# Side-chain replacements in a minibinder against TetR

The surface that this binder covers on the bacterial regulatory protein TetR consists mainly of two helices and the loop between them. It offers nonpolar methionine, isoleucine and proline side chains, exposed backbone and several arginines.

Target sequence: MHNRTPDGVIAPQQQRSRDTLARLLKATTEALETHGLDGATIPRIAAAAGVAPASIYRRFRDRNALVRAALVDALETGATARQTMLRLEAFPDRTLEGVVRGLVAITARQYRAQPGLMRALTRFIETDTDDEFRSRALALVAGNFQGITDLLLAFRDEIAAPDPRRAIMFALLTMATVIEVRALETVSMWHELMPVSDQELEAEVTRTVLAYLRLPAR

Starting binder, 65 residues: PSERAKKIYREHMAKPLTDDAREAIEIFYQPFLFIFEAEPDFPEDDADYFLKYLESTLDIVVADQ

Co-folded model of the target and the binder:
């Protein structure tokens, strides 16, 4: 039923259905950001999307099916963007230090800009029982880290570790963990032990990653 | 920095684009607009870096289509 007509024109009913799906997915991610995973309820999503709850149930078995679709869509959108952005020639300074600094800065800001959505995504991947969703979501996340690792391997001559790919992966996971904890936990021991500005945090994380990658092999 | 990002976006979207290139530009652009609008005191040096990165990436998308 979703075939294109001649000349690439989409039938009005098919276009309206696509528009409704897009509104539902957007409303779902907005509800996850604003109200958290538990608060992204069908009534809230339906109201935000401007549809009756019956319209949601015609497309999705239950709320979690809609959440899965919205999160997979967000992850797939991110993967497409990252394929475009992970081009060394796009980076203004094209140095290991500059690329790492840029990656830290943009990652930290993405977490700070949508902490509710990021928190909901992490929790849902960890707790959802649907194997297909979990497998797909983890593959998309892993692909992102693999793409960044491939980018940083352009600088392998500056990486002292005997296994540069493994060293880069560890550095990236360390970076992501620190950024996530500091961005998503509003009250934590980490904030008390390291009361630094966002800019200072980014500088410290950047320095940590660079130092680790440059540490000579023993 | 959001107005500068919008200008870059509009200039690239005004060019002849395949459907895939148009989608890639939209997908890549939106997170930058979002972070610029979410941070009211966005540091100028960071904004300049991100805007150069955005523009360079969009230039590559147009060139590769």
């Amino acid at each position: 039923m979703h075939n294109r007509t001649p000349d690439g024109v989409i039938a009005p009913q098919q276009q309206r259905s696509r528009d409704t799906l897009a509104r539902l997915l957007k409303a779902t991610t907005e509800a996850l950001e604003t109200h958290g995973l538990d608060g992204a309820t069908i009534p809230r999503i339906a109201a935000a999307a401007g549809v009756a709850p019956a319209s949601i149930y015609r497309r999705f078995r239950d709320r979690n099916a809609l959440v899965r679709a919205a999160l997979v869509d967000a992850l797939e959108t991110g993967a497409t963007a990252r394929q475009t952005m992970l081009r060394l020639e796009a980076f203004p300074d094209r140095t290991l230090e500059g690329v790492v600094r840029g990656l830290v800065a943009i990652t930290a800001r993405q977490y700070r800009a949508q902490p509710g959505l990021m928190r909901a995504l992490t929790r849902f991947i960890e707790t959802d029982t649907d194997d297909e969703f979990r497998s797909r979501a983890l593959a998309l996340v892993a692909g992102n880290f693999q793409g960044i690792t491939d980018l940083l391997l352009a600088f392998r001559d500056e990486i002292a570790a005997p296994d540069p790919r493994r060293a880069i992966m560890f550095a990236l996971l360390t970076m992501a963990t620190v950024i996530e904890v500091r961005a998503l936990e509003t009250v934590s021991m980490w904030h008390e032990l390291m009361p630094v500005s966002d800019q200072e945090l980014e500088a410290e994380v950047t320095r940590t990653v660079l130092a680790y990658l440059r540490l000579p092999a023993r | 920095p959001s107005e500068r990002a919008k200008k870059i976006y509009r200039e690239h979207m005004a060019k002849p684009l395949t459907d895939d290139a148009r989608e890639a530009i939209e997908i890549f652009y939106q997170p930058f607009l979002f972070i610029f609008e979410a941070e009211p005191d966005f540091p100028e040096d960071d904004a300049d870096y991100f805007l150069k990165y955005l523009e360079s990436t969009l230039d590559i998308v147009v060139a590769d289509q």

The binder's second helix runs across the target from Thr77 to Gln114, while its third helix follows the target's loop around Ala90. Every effect described here comes from a computed assessment of a predicted structure, and none is confirmed by experiment. Each variant is made from, and compared with, the baseline, meaning the best design so far.

## I60Y

Binder Ile60, in the third helix, rests against the target's Arg87, Glu89 and Ala90. With tyrosine here, the modelled interface deteriorates, and the starting design remains the baseline. The ring touches only Arg87, which loses its salt bridge to binder Asp64. Tyrosine may be too bulky to sit against this loop.

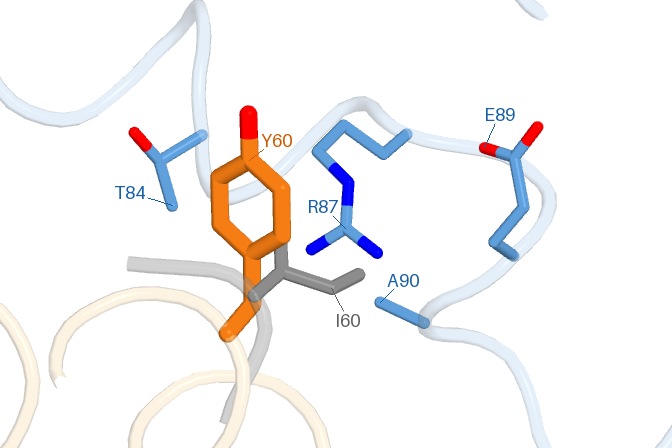
I60Y beside target Arg87, Glu89 and Ala90, with the old side chain in gray, the new one in orange and target residues in blue. Each close-up shows one of several predicted models, with close polar atoms joined by dashes; some don't hold up in repeat predictions, and the text doesn't count them.

## S56N

One helical turn earlier, binder Ser56 touches target Ala90. The modelled interface improves with asparagine, which joins the baseline. Asn56 keeps that contact and adds a hydrogen bond to the Ala90 backbone, probably because its amide reaches farther than serine's hydroxyl. Nearby, binder Tyr53 gains contact with target Pro92, and binder Ile60 with target Thr84.

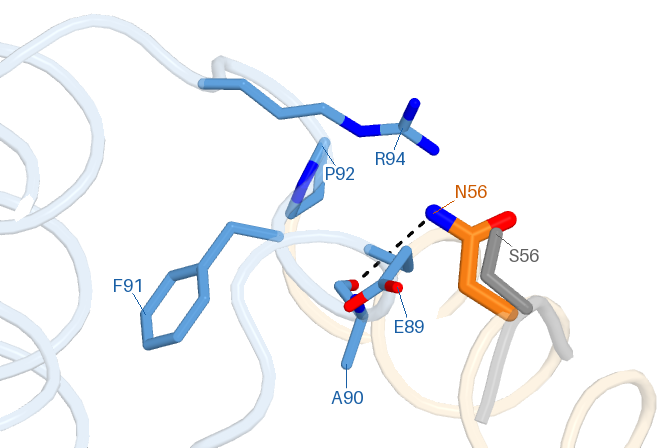
S56N beside the target loop from Glu89 to Pro92.

## F28M/N56W

Binder Phe28, in the second helix, lies on target Ala81 and Thr84, while Asn56 bonds to the target's Ala90 backbone. When they become methionine and tryptophan, the modelled interface deteriorates sharply, and neither is kept. The binder has no reliable predicted placement, so contacts cannot explain the result. Tryptophan may crowd the loop, but the two effects cannot be separated.

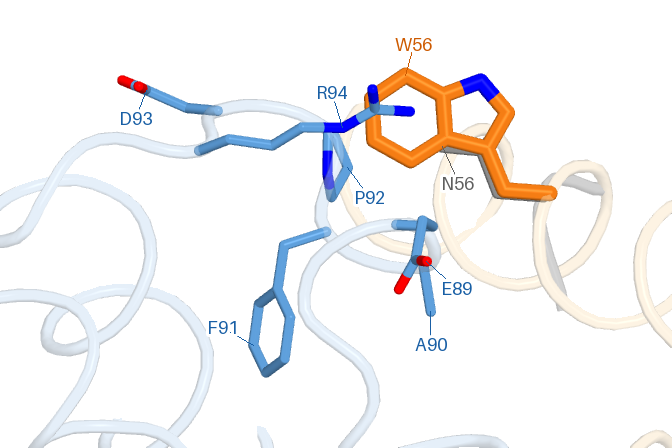
N56W, with the variant laid onto the earlier design's pose, beside target residues Glu89 to Arg94.

## I35E/E39T

Two binder residues that meet target Arg109 change together: Ile35 leans on it from the second helix, and Glu39 forms a salt bridge from the following loop. The modelled interface deteriorates, so the baseline stands.

Glu35 still touches Arg109 and pairs with target Arg112, but lies near the negative charge of target Asp198. Thr39 only grazes target Gln199, and binder Phe42 leaves Arg109. Repulsion and the lost contacts plausibly outweigh the new salt bridge, though neither replacement is tested alone.

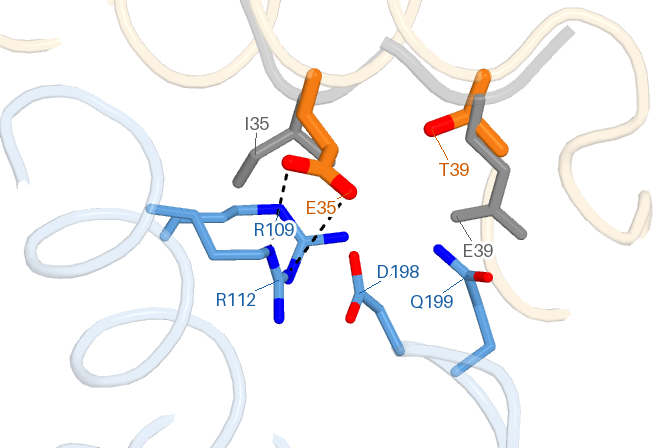
I35E/E39T, with the old binder laid onto the new pose, near target Arg109, Arg112, Asp198 and Gln199.

## F50L

From the third helix, binder Phe50 presses on target Ala105, Ile106 and Arg109. With leucine, the modelled interface improves, giving a new baseline. Leu50 touches only Ile106, but its neighbour Tyr49 now reaches target Asp93 and Arg101, while other contacts come and go. A smaller nonpolar side chain may let the helix settle more comfortably.

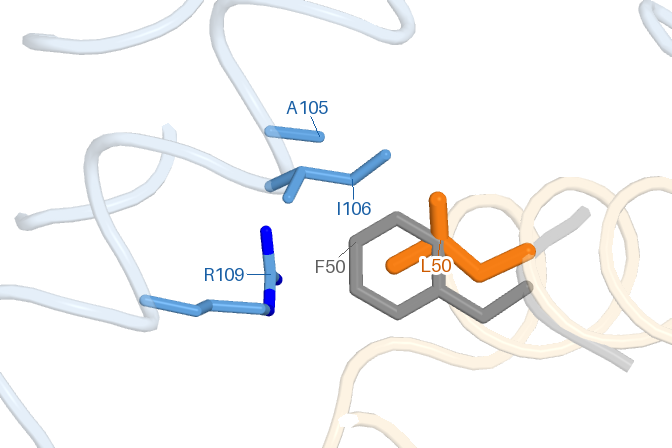
F50L facing target Ala105, Ile106 and Arg109.

## K52L

Binder Lys52, also in the third helix, lies against target Pro92. On replacement with leucine, the modelled interface deteriorates greatly, so lysine stays. Leu52 still touches Pro92, and the contacts do not explain the loss.

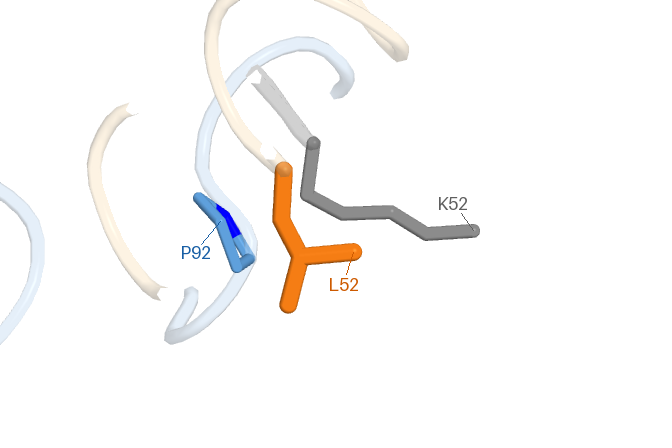
K52L next to target Pro92.

## A24L/F42M

Binder Ala24, in the second helix, has no consistent target contact, whereas Phe42, in the binder's loop, rests on target Arg109. With leucine and methionine respectively, the modelled interface improves, and both are carried forward.

Leu24 brushes target Thr80, and Met42 stays on Arg109. Binder Phe28, Phe32 and Ile60 regain contact with target Ala81, Met85 and Thr84, respectively. This suggests closer seating along that target helix, although the gain belongs to the pair.

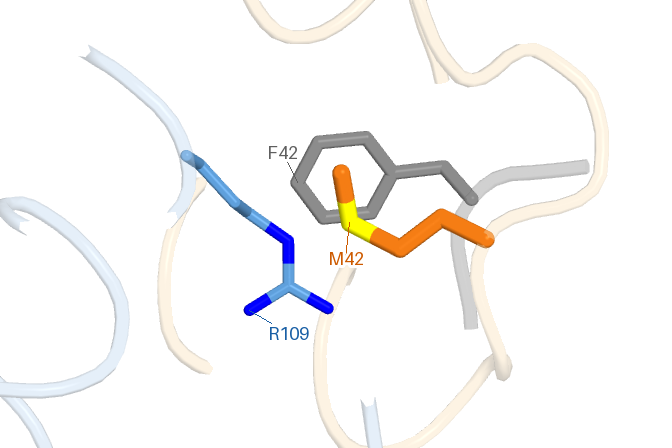
F42M next to target Arg109.

## L24V

Binder Leu24, in light contact with target Thr80, is shortened to valine. The modelled interface deteriorates, and leucine is retained. Val24 makes no lasting contact, binder Phe28 loses target Ala81 and Thr84, and binder Phe32 loses target Met85. Leucine's longer reach and greater preference for helices may help position these neighbours.

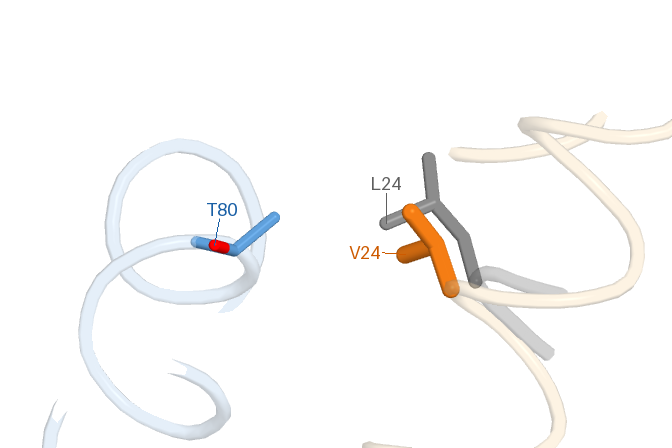
L24V near target Thr80.

## Y53L

Binder Tyr53, in the third helix, nestles among target Met85, Ala90, Phe91, Pro92 and Ile106, and hydrogen-bonds to the Met85 backbone. When leucine takes its place, the modelled interface deteriorates, leaving the baseline unchanged. Leu53 loses both the bond and the packing with Met85 but keeps the other partners. It probably fills this hollow less completely than an aromatic ring.

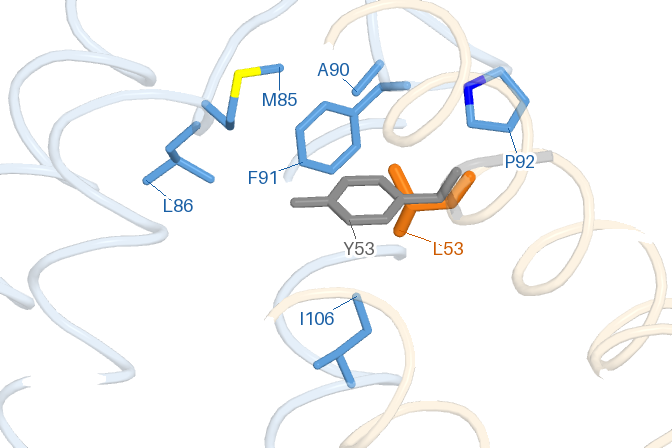
Y53L among target Met85, Ala90, Phe91, Pro92 and Ile106.

## Y53P

The same binder tyrosine, spanning target Met85, Ile106 and the loop, now becomes proline. The modelled interface deteriorates severely, and Tyr53 again stays. The prediction yields no dependable arrangement of the complex. Proline lacks the backbone NH that a helix uses for hydrogen bonding, so it likely distorts the third helix as well as vacating the hollow.

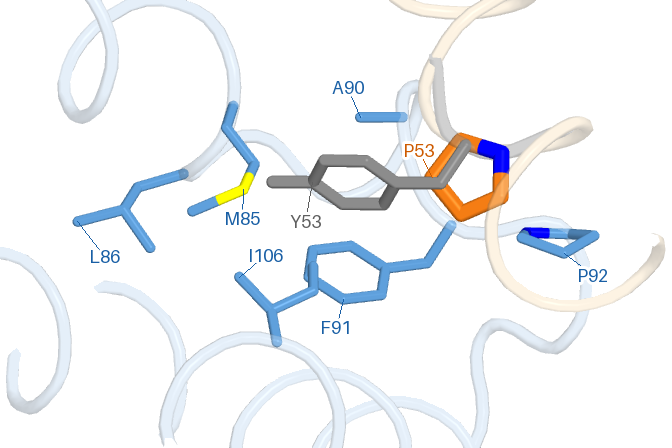
Y53P with target Met85, Ala90, Phe91, Pro92 and Ile106.

## F28I

In the current baseline, binder Phe28 covers target Ala81, Thr84 and Met85. The modelled interface improves with isoleucine, and this variant becomes the baseline. Ile28 keeps the same partners. Binder Thr57 gains target Thr84 and Met85, and binder Ile35 gains target Ile106 as Leu50 eases away from it. The more compact side chain may allow both binder helices to fit better.

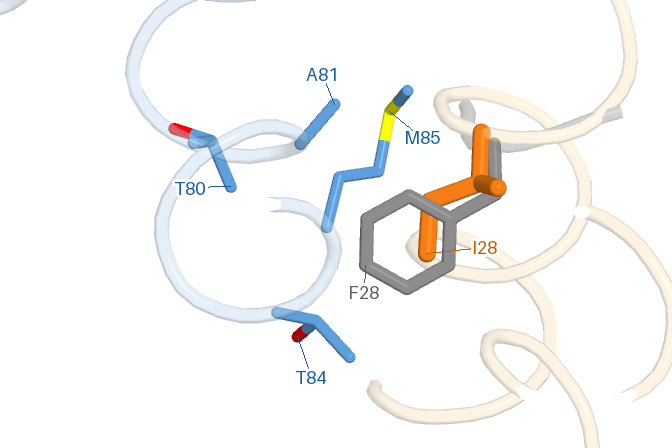
F28I against target Thr80, Ala81, Thr84 and Met85.

## L50E

Binder Leu50 now only skims target Ile106 and Arg109. With glutamate, the modelled interface deteriorates, so leucine remains. Glu50 forms a salt bridge with Arg109, but binder Phe32 and Ile35 both lose Ile106, and Ile35 also loses target Gln110. Placing a charge beside a nonpolar patch probably costs more, in shed water and disturbed packing, than the ion pair returns.

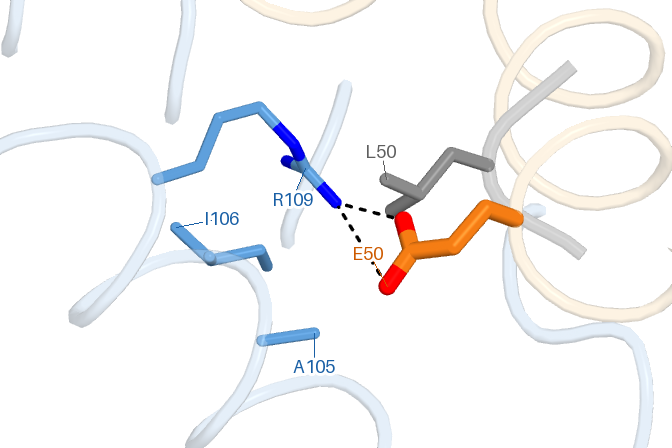
L50E facing target Ala105, Ile106 and Arg109.

## Y53F

This replacement removes the hydroxyl from binder Tyr53, the residue bonded to the target's Met85 backbone. The modelled interface is essentially unchanged, and the baseline keeps tyrosine. Phe53 loses the hydrogen bond but preserves all of the ring's packing partners. Read alongside Y53L, this suggests that the ring matters more than the bond.

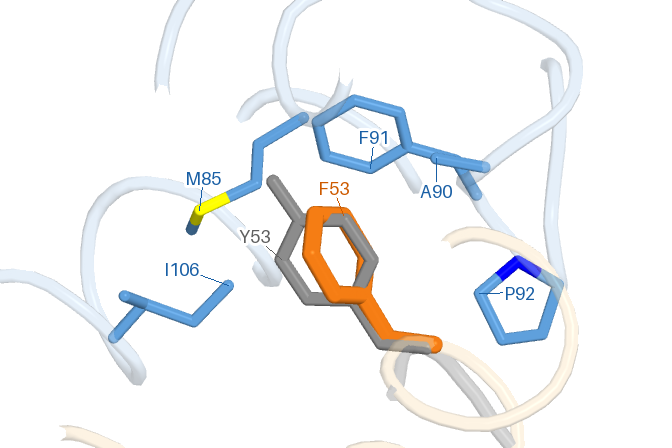
Y53F surrounded by target Met85, Ala90, Phe91, Pro92 and Ile106.

## N56Y

Binder Asn56 touches target Ala90 and bonds to its backbone. With tyrosine, the modelled interface holds about level, and asparagine is kept. Tyr56 gives up the bond but lies on both Ala90 and target Pro92, so added packing may compensate. The position can evidently accommodate at least one kind of aromatic ring.

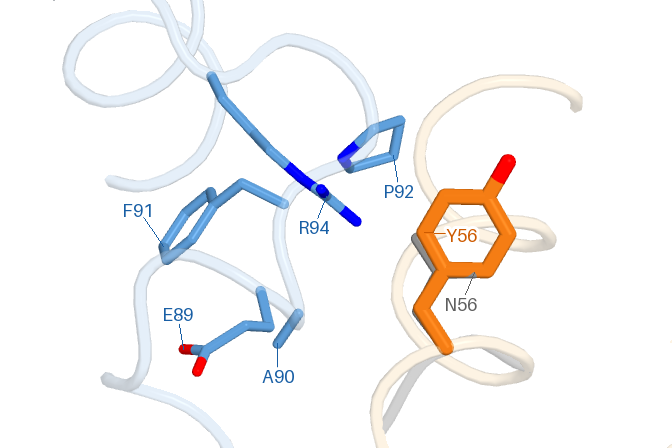
N56Y beside target Glu89, Ala90, Phe91 and Pro92.

## F32Q

Binder Phe32, in the second helix, contacts target Met85 and Ile106. Glutamine leaves the modelled interface much as it was, and is not adopted. Gln32 scarcely reaches Met85, while elsewhere the backbone of binder Asp45 gains a hydrogen bond to target Arg101. Such adjustments may offset the missing ring.

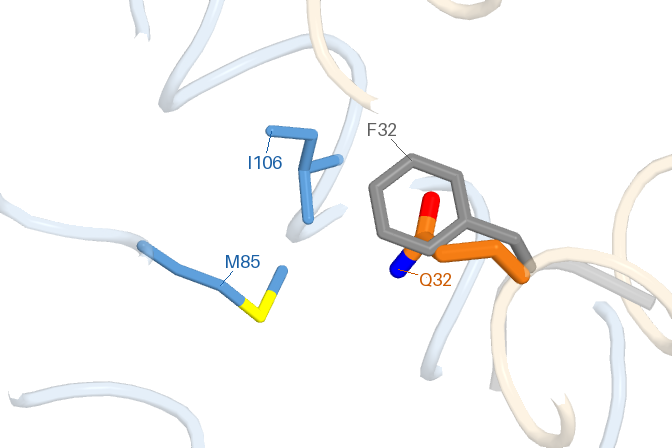
F32Q near target Met85 and Ile106.

## The resulting design: A24L/F28I/F42M/F50L/S56N

The best design overall is the baseline established by F28I. Relative to the start, its modelled interface improves greatly, and the interface is predicted with confidence.

Final sequence: PSERAKKIYREHMAKPLTDDARELIEIIYQPFLFIFEAEPDMPEDDADYLLKYLENTLDIVVADQ

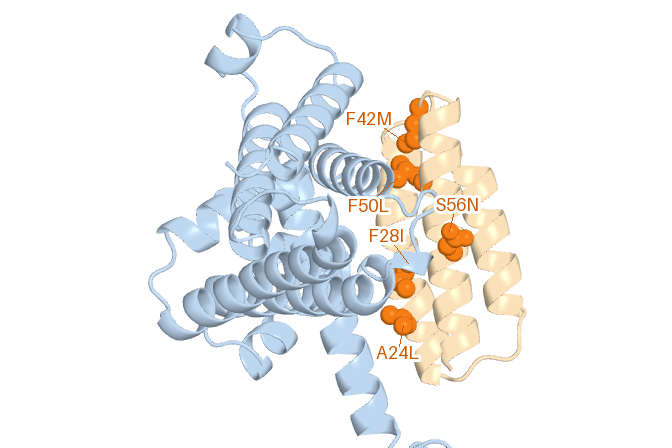
The whole final complex, with the target in pale blue, the binder in pale orange and side chains that differ from the start as orange spheres.

## What this target wants from a binder

Along the target's loop, the predictions favor an aromatic ring at binder position 53, either tyrosine or phenylalanine. Position 56 does well with asparagine bonding to the target backbone, or about equally with tyrosine lying on Pro92. Isoleucine is preferred to tyrosine at 60, and lysine strongly to leucine at 52, the latter for unclear reasons.

Against the target's helices, they favor medium-sized nonpolar side chains: leucine at binder positions 24 and 50, and isoleucine at 28. The ring at 32 appears dispensable. Target Arg109 is held by packing from binder Ile35 and Met42 and by salt bridges from Glu39 and Asp46, although their individual contributions are not isolated.

The predictions argue against proline or leucine at binder position 53, valine at 24, glutamate at 50, and the pairs F28M/N56W and I35E/E39T. Both variants that introduce a glutamate gain a salt bridge yet fare worse, so a new ion pair should be weighed against the contacts it displaces.